# Redesigning an Antibody Fv Against a Bacterial Transcriptional Accessory Protein

The target was a transcriptional accessory protein from bacteria; the chain used here may be only one domain of it.

Target sequence: MAFPLDPRDKIETFEFDPRVKTPEDLVTGMELPGIVTNITNFGAFVDIGVHQDGLVHISQLAYRFVKDPNEVVKLHQHVRVKVLEVDRRRHRISLTMKF

The binder was an antibody Fv, a heavy-chain variable domain paired with a light-chain one. Residues are numbered sequentially along each chain, not by an antibody scheme.

Starting binder: VH: QVQLVQSGSELKKPGASVRISCKASGYTFTSYDLNWVRQAPGQGLEWMGWIIVKLGAITYAQAFTGRFVFSLDTSVNTAYLQINSLEAGDTAVYYCARDGEEEGPAFGYWGQGTLVTVSS VL: QSALTQPPSASGSPGQSVTISCTGTSSDVGKLKYVSWYQQHPGSAPKLIIYEVSKRPSGVPDRFSGSKSGNTASLTVSGLQAEDEADYYCSSEAQDGAIVFGGGTKLTVL

This is the structural model for those sequences.
């Protein structure tokens, strides 16, 4: 006997931007929705739906000085980010929240 | 012919400051990150942090978030490490190092090192 | 305290093989996703000899090889020569993106 799902449990959703599927789809200046996946002492890693997290460097989290990224973002938080650089050789996507 | 040429050795007293330079050539300076690595006499390698040169974004390793200041002058393809309020424990060889082309987070190119000696 | 543990020394005779281990001792580095090895002769800067666990830069002899199993990476130097006497460091990326070096292994060729 299965419990019925409340259809309202799924109304609040997060969706990645459908324009991008892989890092090759990214261009500098794109504004994208993302989810914070990891927080480190020098920034926040953000999933933007391209199978590779980008990094929002600590200097890019807010227009103020940020000593601890946990003051600005939380794990699993939905954020908006802008692409600063895509470096395929170093497997790095650089993002900003300052825009 | 990637080259990282560092400034010469320094002899300093405690409380002074020093600034080490690392001049890059043979590649597009803004296309690669630079790292600073410390090696105290007879000791191992210690990562101090890096600079994403294209963005001017500076990251310090936790142990180096105080008296150590990284900077760049892209007009002369040069990175700097400044150490303020020198202590005897700062005596070490300091290296700048660059990522390789397709090596991921691995340091394919190193400066020759700059010895800083701090003594009374 | 380094999160990558190496034996402080290793030795072998000319022509033999020696393996140097590098073990991640915390969850931060235990995955060893990217492992590099550096050779350092006295008075010289380190030289990259292995990257991405097992790849060699151009100009590094094929008697240097790298591998990984679980949370331990290994550098094997086969056909030991006198010039292989040096300090060897492993390095990897911690979970937070910081670079970590092992404590180093002094290789002596007897």
């Amino acid at each position: 006997m299965a419990f019925p799902l409340d259809p309202r449990d799924k109304i609040e959703t997060f969706e990645f931007d459908p324009r991008v599927k892989t890092p090759e789809d990214l261009v500098t200046g794109m504004e994208l929705p993302g989810i914070v996946t990891n927080i480190t002492n020098f920034g926040a890693f953000v999933d933007i739906g391209v199978h590779q997290d980008g990094l929002v460097h600590i200097s890019q989290l807010a227009y103020r000085f940020v000593k601890d990224p946990n003051e600005v973002v939380k794990l699993h938080q939905h954020v908006r980010v802008k692409v600063l650089e895509v470096d395929r050789r170093r497997h790095r996507i650089s993002l900003t929240m300052k825009f | 012919q990637v080259q990282l040429v560092q400034s010469g050795s320094e002899l300093k007293k405690p409380g002074a400051s020093v600034r080490i330079s690392c001049k890059a050539s043979g590649y597009t300076f803004t296309s690669y990150d630079l790292n600073w690595v410390r090696q105290a006499p007879g000791q191992g390698l210690e990562w101090m942090g890096w600079i994403i040169v294209k963005l001017g974004a500076i990251t310090y390793a936790q142990a180096f978030t105080g008296r150590f200041v990284f900077s760049l002058d892209t007009s002369v393809n040069t990175a700097y490490l400044q150490i303020n309020s020198l202590e005897a424990g700062d005596t070490a060889v300091y290296y700048c190092a660059r990522d390789g082309e397709e090596e991921g987070p691995a340091f394919g190119y190193w400066g020759q090192g700059t010895l800083v000696t701090v003594s009374s | 305290q380094s999160a990558l543990t190496q034996p402080p020394s290793a030795s072998g005779s000319p022509g033999q093989s020696v393996t140097i281990s590098c073990t991640g001792t915390s969850s931060d580095v235990g995955k060893l996703k990217y492992v590099s090895w550096y050779q350092q002769h006295p008075g010289s800067a380190p030289k990259l000899i292995i990257y991405e666990v097992s790849k060699r830069p151009s100009g590094v002899p094929d008697r240097f090889s790298g591998s990984k199993s679980g949370n331990t990476a290994s550098l094997t130097v086969s056909g030991l020569q006198a010039e292989d006497e040096a300090d060897y460091y492993c390095s990897s990326e911690a979970q937070d993106g910081a670079i970590v070096f092992g404590g180093g292994t002094k290789l002596t060729v007897l």

The site combined several kinds of surface. Its strands supplied target Phe45 and Leu55, which are greasy, along with Thr37, Asn38, Thr40, His57, Glu85, His91, Arg92, Ile93 and Ser94. Its loops added Asn41, Phe42, Arg89 and Arg90. The site was therefore rich in positive charge, with hydrophobic ground beside it.

In the starting complex, heavy-chain Asp33 formed a salt bridge with target Arg92, and heavy-chain Asp99 formed one with target Arg90. The second heavy-chain loop, CDR-H2, lay over target His57, Phe42 and Leu84.

The structures, and every effect on binding described below, were computed by a structure prediction model that scored the interface; nothing was measured. Each round altered the current lead, the best design up to that point.

## Round 1: light-chain Gly97→Trp

Light-chain Gly97 sat in CDR-L3, the third light-chain loop, and made only slight contact with target Phe42. The substitution put the largest natural side chain where there had been none.

Against the target, the Gly97→Trp variant was predicted to perform better than the current lead, and it became the new lead. Trp97 packed against target Phe45, Leu55, Arg92 and Ile93. Nearby, light-chain Glu93 gained a salt bridge with Arg92, while heavy-chain Asp33 gave up its own. The likely reason is that a broad aromatic side chain covered hydrophobic surface that glycine had left exposed.

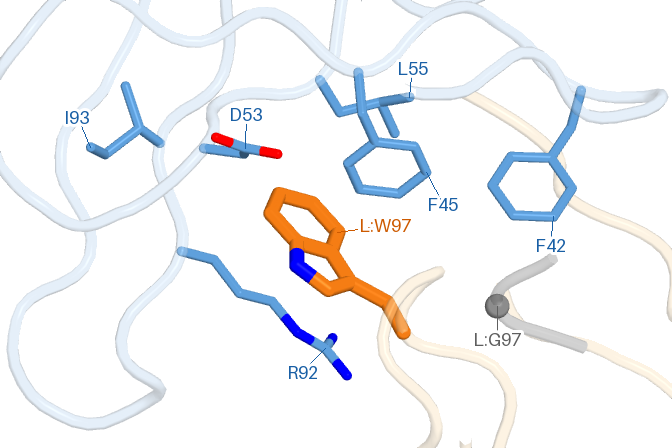
Light-chain Gly97→Trp, with the old side chain in gray, the new one in orange, and target residues including Phe45, Leu55, Arg92 and Ile93 in blue. The close-ups each come from a single predicted structure, whose polar contacts are dashed; the description keeps to bonds found in a majority of the models.

## Round 2: heavy-chain Tyr32→Trp

Heavy-chain Tyr32, in CDR-H1, packed against target Arg89. The substitution exchanged one aromatic side chain for a larger one.

With Tyr32→Trp, the overall complex was predicted to be just as tightly bound, so the current lead stayed in place. Trp32 packed against the same arginine, and heavy-chain Leu55 picked up a contact with target Leu84. Both side chains offer an aromatic face to Arg89, which probably explains the small effect.

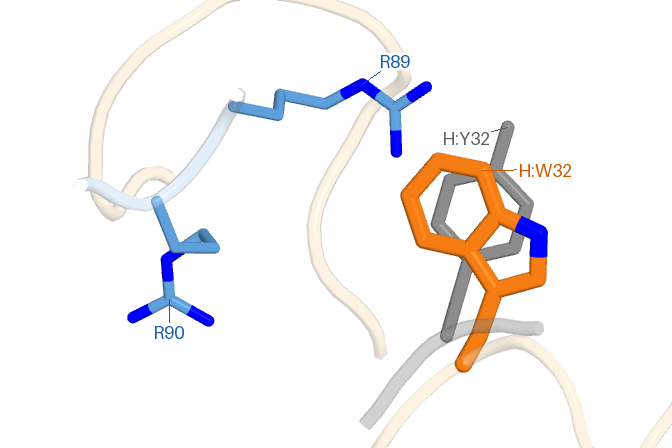
Heavy-chain Tyr32→Trp, shown with target Arg89 and Arg90.

## Round 3: heavy-chain Glu102→Ser with light-chain Asp96→Tyr

Two substitutions were made together. Heavy-chain Glu102, in CDR-H3, lay near target Arg89 without firm contact. Light-chain Asp96, beside the new Trp97, packed against target Phe42 and Phe45.

Where Glu102→Ser and Asp96→Tyr were made, this binder's predicted affinity climbed, and the pair was carried forward. Tyr96 packed against target Asn38 and Phe45, while Ser102 only grazed Arg89 and Arg90. Heavy-chain Asp33 now paired with Arg92 instead of Arg90, heavy-chain Ile52 packed against Arg92, and heavy-chain Lys54 lay against target Glu85. Tyrosine plausibly suits Phe45 better than a charged aspartate does, but the pair was never separated, so neither substitution can claim the gain.

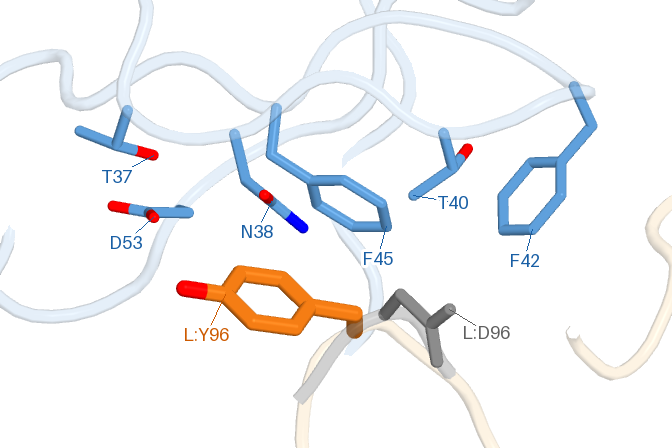
Light-chain Asp96→Tyr, shown with target Asn38, Phe42, Phe45 and neighboring residues.

## Round 4: heavy-chain Glu103→Arg with light-chain Tyr96→Glu

Heavy-chain Glu103, in CDR-H3, hydrogen-bonded to target His91. Light-chain Tyr96 packed against target Asn38 and Phe45. This round reversed the charge at the first position and introduced a negative charge at the second.

Against the target, the Glu103→Arg, Tyr96→Glu variant was predicted to perform much worse than the current lead, and it was set aside. Arg103 kept the hydrogen bond to His91 and packed against it as well. Glu96 held on to Phe45 but lost Asn38, and it sat close to target Asp53. Repulsion between those two negative charges may account for part of the drop, though the share due to Arg103 is unknown.

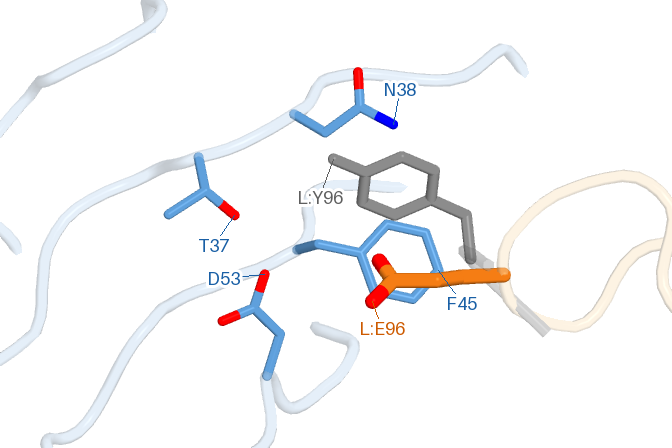
Light-chain Tyr96→Glu, shown with target Asn38, Phe45 and Asp53.

## Round 5: light-chain Tyr96→Phe with light-chain Trp97→Phe

Both substitutions fell in CDR-L3. Tyr96 packed against target Asn38 and Phe45; Trp97 covered Phe45, Leu55, Arg92 and Ile93.

With Tyr96→Phe and Trp97→Phe, the overall complex was predicted to be much more loosely bound, and the current lead was kept. Phe96 actually reached more of the target, adding Thr40 and Phe42. Phe97 lost Ile93, and heavy-chain Trp50 no longer packed against Arg92. The smaller ring at position 97 may have covered too little, but these contacts do not fully explain so large a fall.

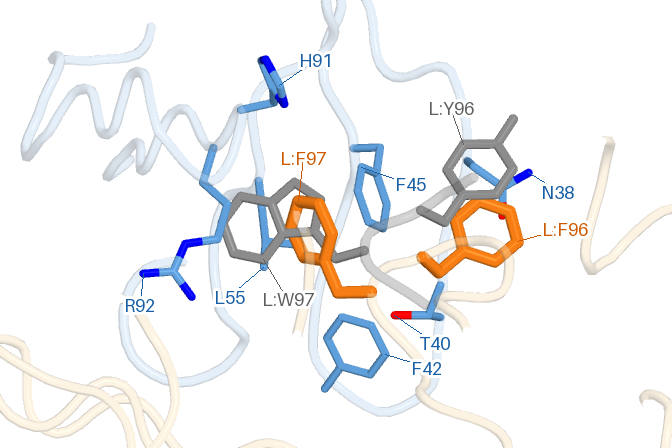
Light-chain Tyr96→Phe and Trp97→Phe, shown with target Asn38, Phe42, Phe45, Leu55 and Arg92.

## Round 6: heavy-chain Ser102→Asp with light-chain Trp97→Met

Heavy-chain Ser102 had only light contact with target Arg89 and Arg90. Light-chain Trp97 still spanned Phe45, Leu55, Arg92 and Ile93. One substitution added a negative charge; the other replaced an aromatic side chain with a flexible, nonpolar one.

Where Ser102→Asp and Trp97→Met were made, this binder's predicted affinity slipped, and neither was retained. Met97 kept Phe45 and Arg92 but let go of Leu55 and Ile93. Asp102 formed no salt bridge, although heavy-chain Asp33 gained one with Arg90. The simplest inference is that methionine covered less hydrophobic surface than tryptophan, with any effect of Asp102 unresolved.

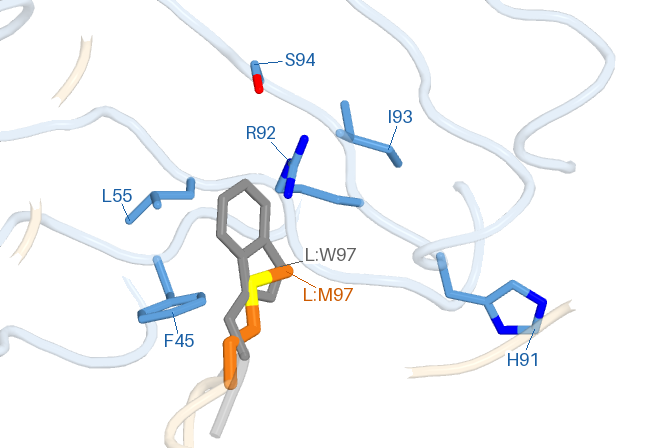
Light-chain Trp97→Met, shown with target Phe45, Leu55, Arg92 and Ile93.

## Round 7: heavy-chain Ala57→Met

Heavy-chain Ala57, in CDR-H2, packed its small side chain against target His57. Methionine is longer and equally uncharged.

Against the target, the Ala57→Met variant was predicted to perform on par with the current lead, which therefore stood. Met57 kept His57 and extended to target Gln60, and the backbone of heavy-chain Glu101 gained a hydrogen bond to Arg89. The extra reach was probably worth little because the main contact, with His57, was already present.

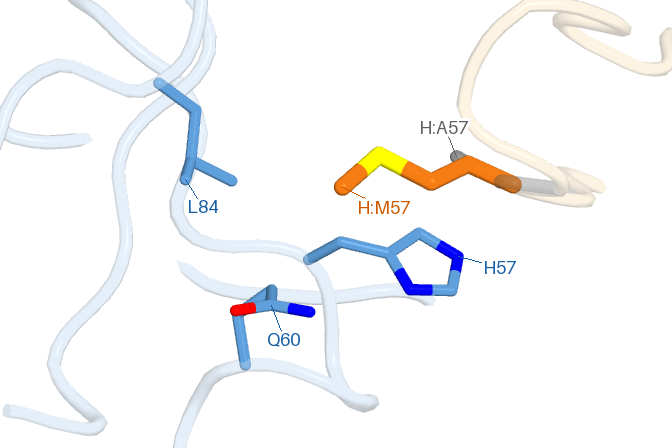
Heavy-chain Ala57→Met, shown with target His57, Gln60 and Leu84.

## Round 8: heavy-chain Ile52→Gln with heavy-chain Gly104→Gln

Heavy-chain Ile52, in CDR-H2, packed against target Arg92. Heavy-chain Gly104, in CDR-H3, used its backbone to hydrogen-bond to target Arg90. Both became glutamine, which is polar but uncharged.

With Ile52→Gln and Gly104→Gln, the overall complex was predicted to be more loosely bound, so the current lead was unchanged. Gln52 hydrogen-bonded to target Glu85 and Ser94, whereas Gln104 kept no lasting contact. Heavy-chain Asp33 moved its salt bridge from Arg92 to Arg90, and heavy-chain Trp50 and light-chain Tyr34 lost their packing. The new hydrogen bonds apparently did not repay these losses.

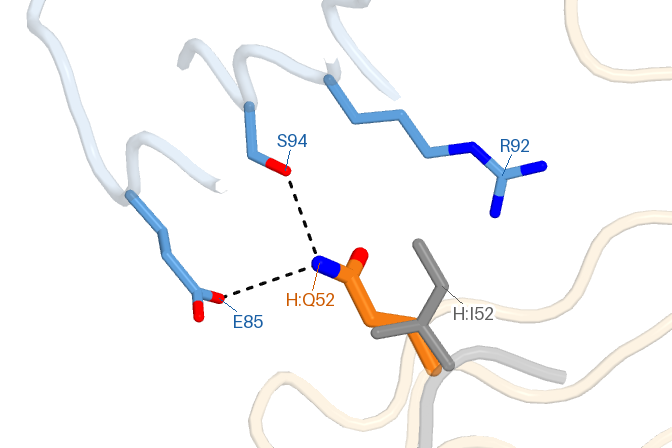
Heavy-chain Ile52→Gln, shown with target Glu85, Arg92 and Ser94.

## Round 9: heavy-chain Ala57→Gly and Glu103→Asp with light-chain Ile99→Val

Three side chains were trimmed at once. Heavy-chain Ala57 packed against target His57, heavy-chain Glu103 hydrogen-bonded to His91, and light-chain Ile99 lightly touched Arg90.

Where Ala57→Gly, Glu103→Asp and Ile99→Val were made, this binder's predicted affinity slipped badly, and the trio was dropped. Gly57 merely brushed His57, Asp103 lost His91 and hovered near Arg89, and Val99 had no lasting contact. Heavy-chain Ile52 also came away from Arg92. The shorter side chains probably reached less of the target, but the blame cannot be divided among them.

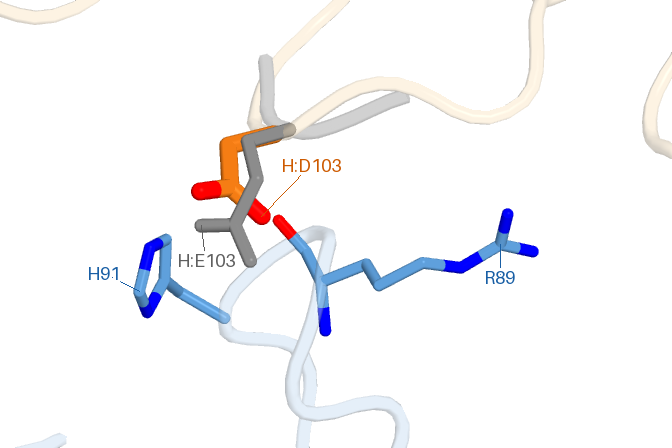
Heavy-chain Glu103→Asp, shown with target Arg89 and His91.

## Round 10: heavy-chain Ala57→Gly and Gly104→Leu with light-chain Tyr34→Val

Heavy-chain Ala57 again became glycine, removing its methyl group from beside target His57. Heavy-chain Gly104, with its backbone hydrogen bond to Arg90, became leucine. Light-chain Tyr34, in CDR-L1, packed against target His91 and became valine.

Against the target, the Ala57→Gly, Gly104→Leu, Tyr34→Val variant was predicted to perform much worse than the current lead, and it was not adopted. Gly57 and Val34 kept only faint contact with their histidines. Leu104 packed against Arg90 but no longer hydrogen-bonded to it. A new salt bridge between heavy-chain Asp99 and Arg89 did not rescue the design. Loss of the tyrosine ring beside His91 is one plausible cause among three.

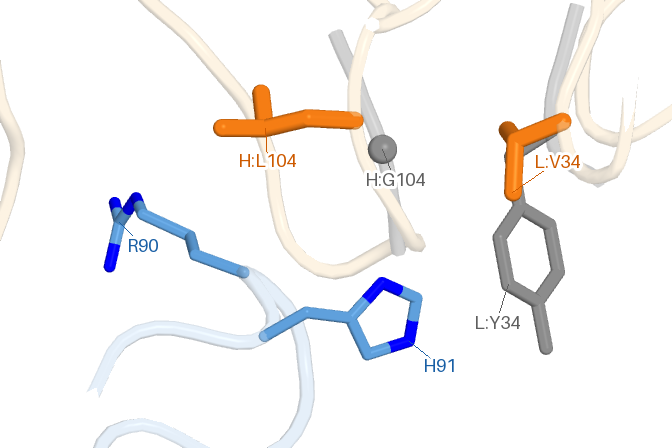
Heavy-chain Gly104→Leu and light-chain Tyr34→Val, shown with target Arg90 and His91.

## Round 11: heavy-chain Asp99→His with heavy-chain Gly104→Asn

Heavy-chain Asp99, in CDR-H3, formed a salt bridge with target Arg90. Gly104 hydrogen-bonded to the same arginine through its backbone. The substitutions replaced an acid with histidine and glycine with a polar side chain.

With Asp99→His and Gly104→Asn, the overall complex was predicted to be much more loosely bound, and the current lead remained. His99 packed against Arg90 without a salt bridge. The Asn104 side chain hydrogen-bonded to the backbone of Arg89 and packed against both arginines. Asp33 and light-chain Glu93 found new arginine partners, but Trp50 and Ile52 left Arg92. Removing a negative charge from opposite Arg90 probably hurt, though Asn104 may have contributed.

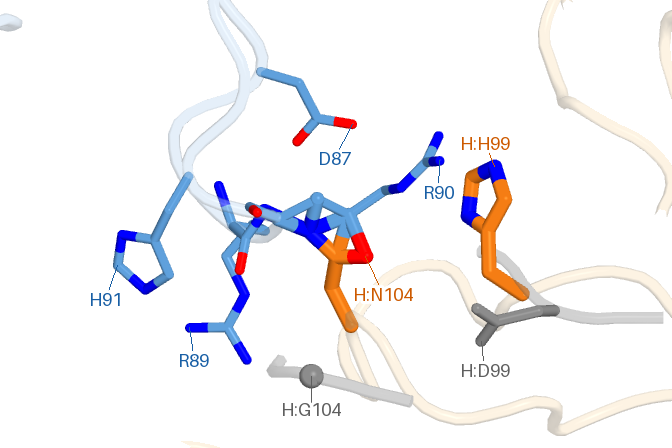
Heavy-chain Asp99→His and Gly104→Asn, shown with target Arg89, Arg90 and neighboring residues.

## Round 12: heavy-chain Ile52→Leu and Gly104→Leu with light-chain Tyr96→Phe

Heavy-chain Ile52 packed against target Arg92, Gly104 hydrogen-bonded to Arg90 through its backbone, and light-chain Tyr96 packed against Asn38 and Phe45. All three substitutions gave nonpolar side chains.

Where Ile52→Leu, Gly104→Leu and Tyr96→Phe were made, this binder's predicted affinity slipped, and none was kept. Phe96 preserved both of tyrosine's contacts. Leu52 touched Arg92 only lightly, and Leu104 packed against Arg89 and Arg90 but lost the backbone hydrogen bond. That loss may have mattered, since greasy packing is a poor substitute for a polar interaction with arginine.

## Round 13: light-chain Glu93→Asp

Light-chain Glu93, in CDR-L3, formed a salt bridge with target Arg90. Aspartate carries the same charge on a shorter side chain.

Against the target, the Glu93→Asp variant was predicted to perform on par with the current lead, which was retained. Asp93 formed the same salt bridge. Preserving the negative charge probably preserved most of what this position offered.

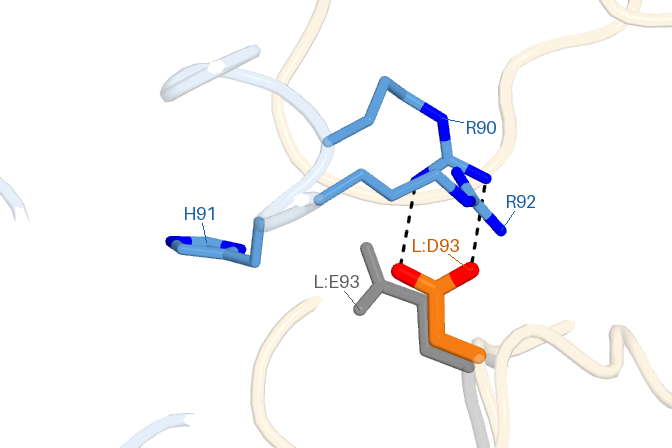
Light-chain Glu93→Asp, shown with target Arg90, His91 and Arg92.

## Round 14: heavy-chain Ile52→Pro with light-chain Lys33→Glu

Heavy-chain Ile52 packed against target Arg92. Light-chain Lys33, in CDR-L1, sat at the edge of the interface with faint contact to His91. The second substitution reversed its charge.

With Ile52→Pro and Lys33→Glu, the overall complex was predicted to be just as tightly bound, so the current lead did not change. Neither new residue made a lasting contact, although heavy-chain Leu55 came to pack against Glu85. The packing of Ile52 may be dispensable, or one substitution may have offset the other; the contacts do not settle it.

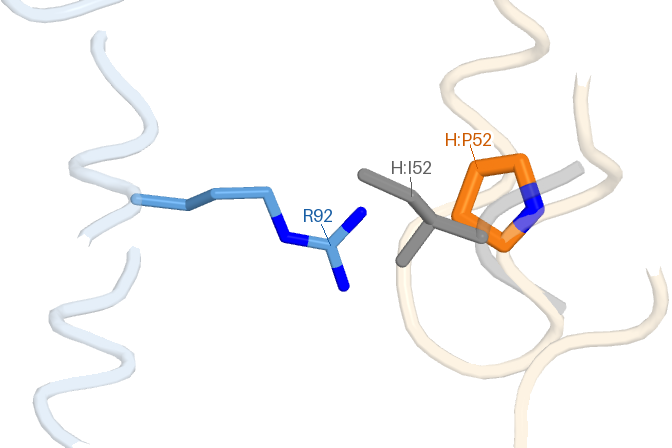
Heavy-chain Ile52→Pro, shown with target Arg92.

## Round 15: heavy-chain Ile58→Leu, Gly100→Phe and Pro105→Ala

Heavy-chain Ile58, in CDR-H2, hydrogen-bonded to target His57 through its backbone. In CDR-H3, Gly100 lay close to Arg89 and Pro105 close to Arg90, neither with firm contact.

Where Ile58→Leu, Gly100→Phe and Pro105→Ala were made, this binder's predicted affinity climbed, and all three were carried forward. Leu58 kept its backbone hydrogen bond, and Ala105 stayed a near neighbor of Arg90. The backbones of Phe100 and Ser102 both gained hydrogen bonds to Arg89, Tyr32 packed against that arginine again, and light-chain Tyr34 hydrogen-bonded to His91. Ile52 lost Arg92. Firmer engagement of Arg89 is the likeliest source of the gain, which belongs to the trio as a whole.

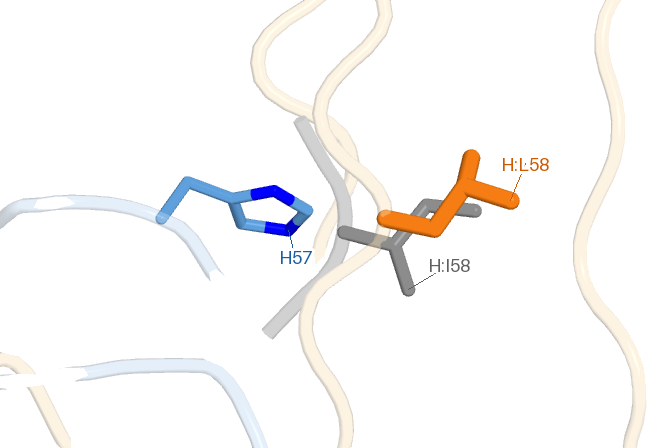
Heavy-chain Ile58→Leu, shown with target His57.

## Round 16: heavy-chain Tyr32→Trp, Leu55→Trp and Glu103→Gln

Heavy-chain Tyr32 packed against target Arg89. Leu55, in CDR-H2, lightly touched Glu85 and Ser94, and Glu103 lightly touched Arg89 and His91. Two positions received tryptophan, and the third lost its charge.

Against the target, the Tyr32→Trp, Leu55→Trp, Glu103→Gln variant was predicted to perform worse than the current lead, and it was rejected. Trp55 hydrogen-bonded to Glu85, but Trp32 now only skimmed Arg89, and Gln103 made faint contacts with Arg88, Arg89 and His91. Weaker aromatic packing on Arg89 may be part of the reason.

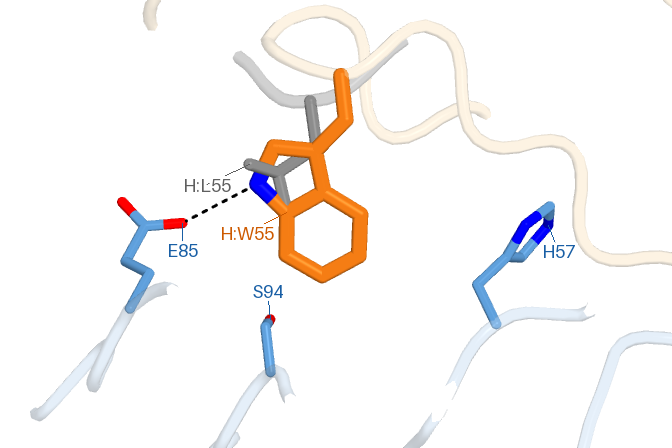
Heavy-chain Leu55→Trp as modelled in this round, shown with target His57, Glu85 and Ser94.

## Round 17: heavy-chain Leu55→Trp with heavy-chain Glu103→Gln

This round repeated two of those substitutions and left Tyr32 in place. Leu55 and Glu103 began with the same light contacts as before.

With Leu55→Trp and Glu103→Gln, the overall complex was predicted to be much more loosely bound, and the current lead stood. Trp55 packed against His57 and Ser94 and hydrogen-bonded to Glu85. Yet Tyr32 lost its packing on Arg89, and light-chain Tyr34 lost its hydrogen bond to His91. Gains at the CDR-H2 edge apparently did not offset losses around the arginine-rich loop.

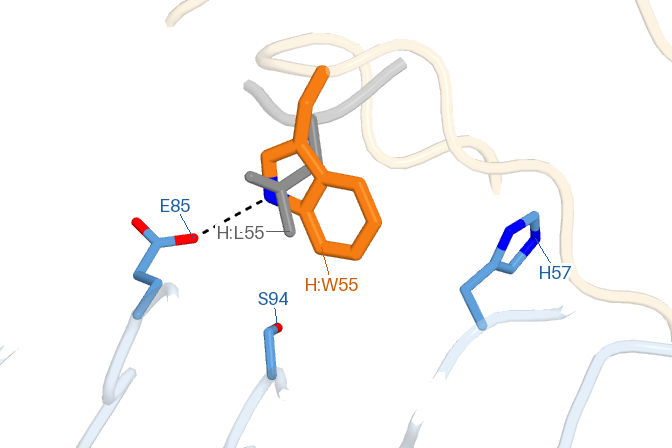
Heavy-chain Leu55→Trp without the Tyr32 substitution, shown with target His57, Glu85 and Ser94.

## The final design

The best design overall was the lead established in Round 15, predicted to bind far better than the starting binder. It carried light-chain Gly97→Trp and Asp96→Tyr, and heavy-chain Glu102→Ser, Ile58→Leu, Gly100→Phe and Pro105→Ala.

Final binder: VH: QVQLVQSGSELKKPGASVRISCKASGYTFTSYDLNWVRQAPGQGLEWMGWIIVKLGALTYAQAFTGRFVFSLDTSVNTAYLQINSLEAGDTAVYYCARDFESEGAAFGYWGQGTLVTVSS VL: QSALTQPPSASGSPGQSVTISCTGTSSDVGKLKYVSWYQQHPGSAPKLIIYEVSKRPSGVPDRFSGSKSGNTASLTVSGLQAEDEADYYCSSEAQYWAIVFGGGTKLTVL

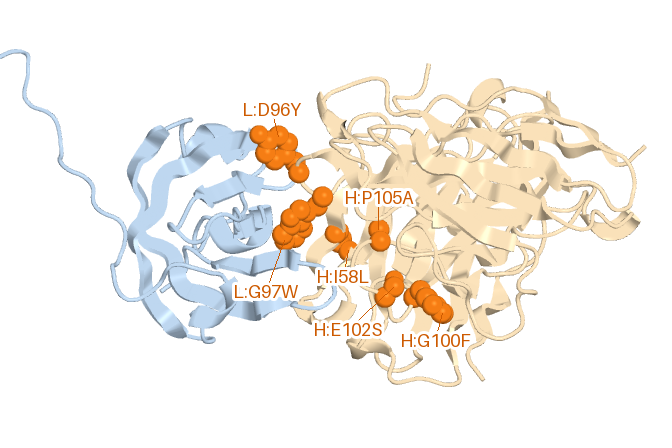
The whole final complex, with the target in pale blue, the binder in pale orange, and the side chains that differ from the start as orange spheres.

## What this target wants from a binder

The predictions favor a large aromatic side chain at light-chain 97, where tryptophan covers target Phe45, Leu55, Arg92 and Ile93. That gain was seen in isolation. Phenylalanine and methionine there both appeared in weaker designs, though always with a second substitution. Next to it, light-chain 96 seems to suit tyrosine, against Asn38 and Phe45. Glutamate is best avoided near Asp53, and phenylalanine brought no benefit in either combination tried.

The arginines call for negative charge and well-placed backbone. Heavy-chain Asp33 and Asp99 and light-chain Glu93 pair with Arg92 or Arg90 in the final model. Aspartate serves as well as glutamate at light-chain 93, while histidine at heavy-chain 99 featured in a much weaker pair. Heavy-chain Gly104 is best left alone: glutamine, leucine and asparagine all lost its backbone hydrogen bond to Arg90, and all appeared in weaker designs. Heavy-chain Glu103 also seems worth keeping, since arginine, aspartate and glutamine each came with a loss, but never alone. Around Arg89, an aromatic residue at heavy-chain 32 and the backbones of Phe100 and Ser102 provide the grip.

The histidines want close neighbors. Heavy-chain 57 should carry at least a small nonpolar side chain against target His57: alanine and methionine were equivalent, while glycine appeared only in much weaker combinations. Light-chain Tyr34 packs against and hydrogen-bonds to His91, and valine there accompanied a large loss.

CDR-H2 deserves more caution. Proline at heavy-chain 52 was tolerated alongside a second substitution, while glutamine and leucine sat in weaker groups, so its role remains open. Tryptophan at heavy-chain 55 gained contacts in both designs that carried it, yet both were predicted to be weaker. Added contacts, then, are not a sufficient goal: the predictions favor substitutions that fill the hydrophobic patch while leaving the arginine and histidine contacts intact.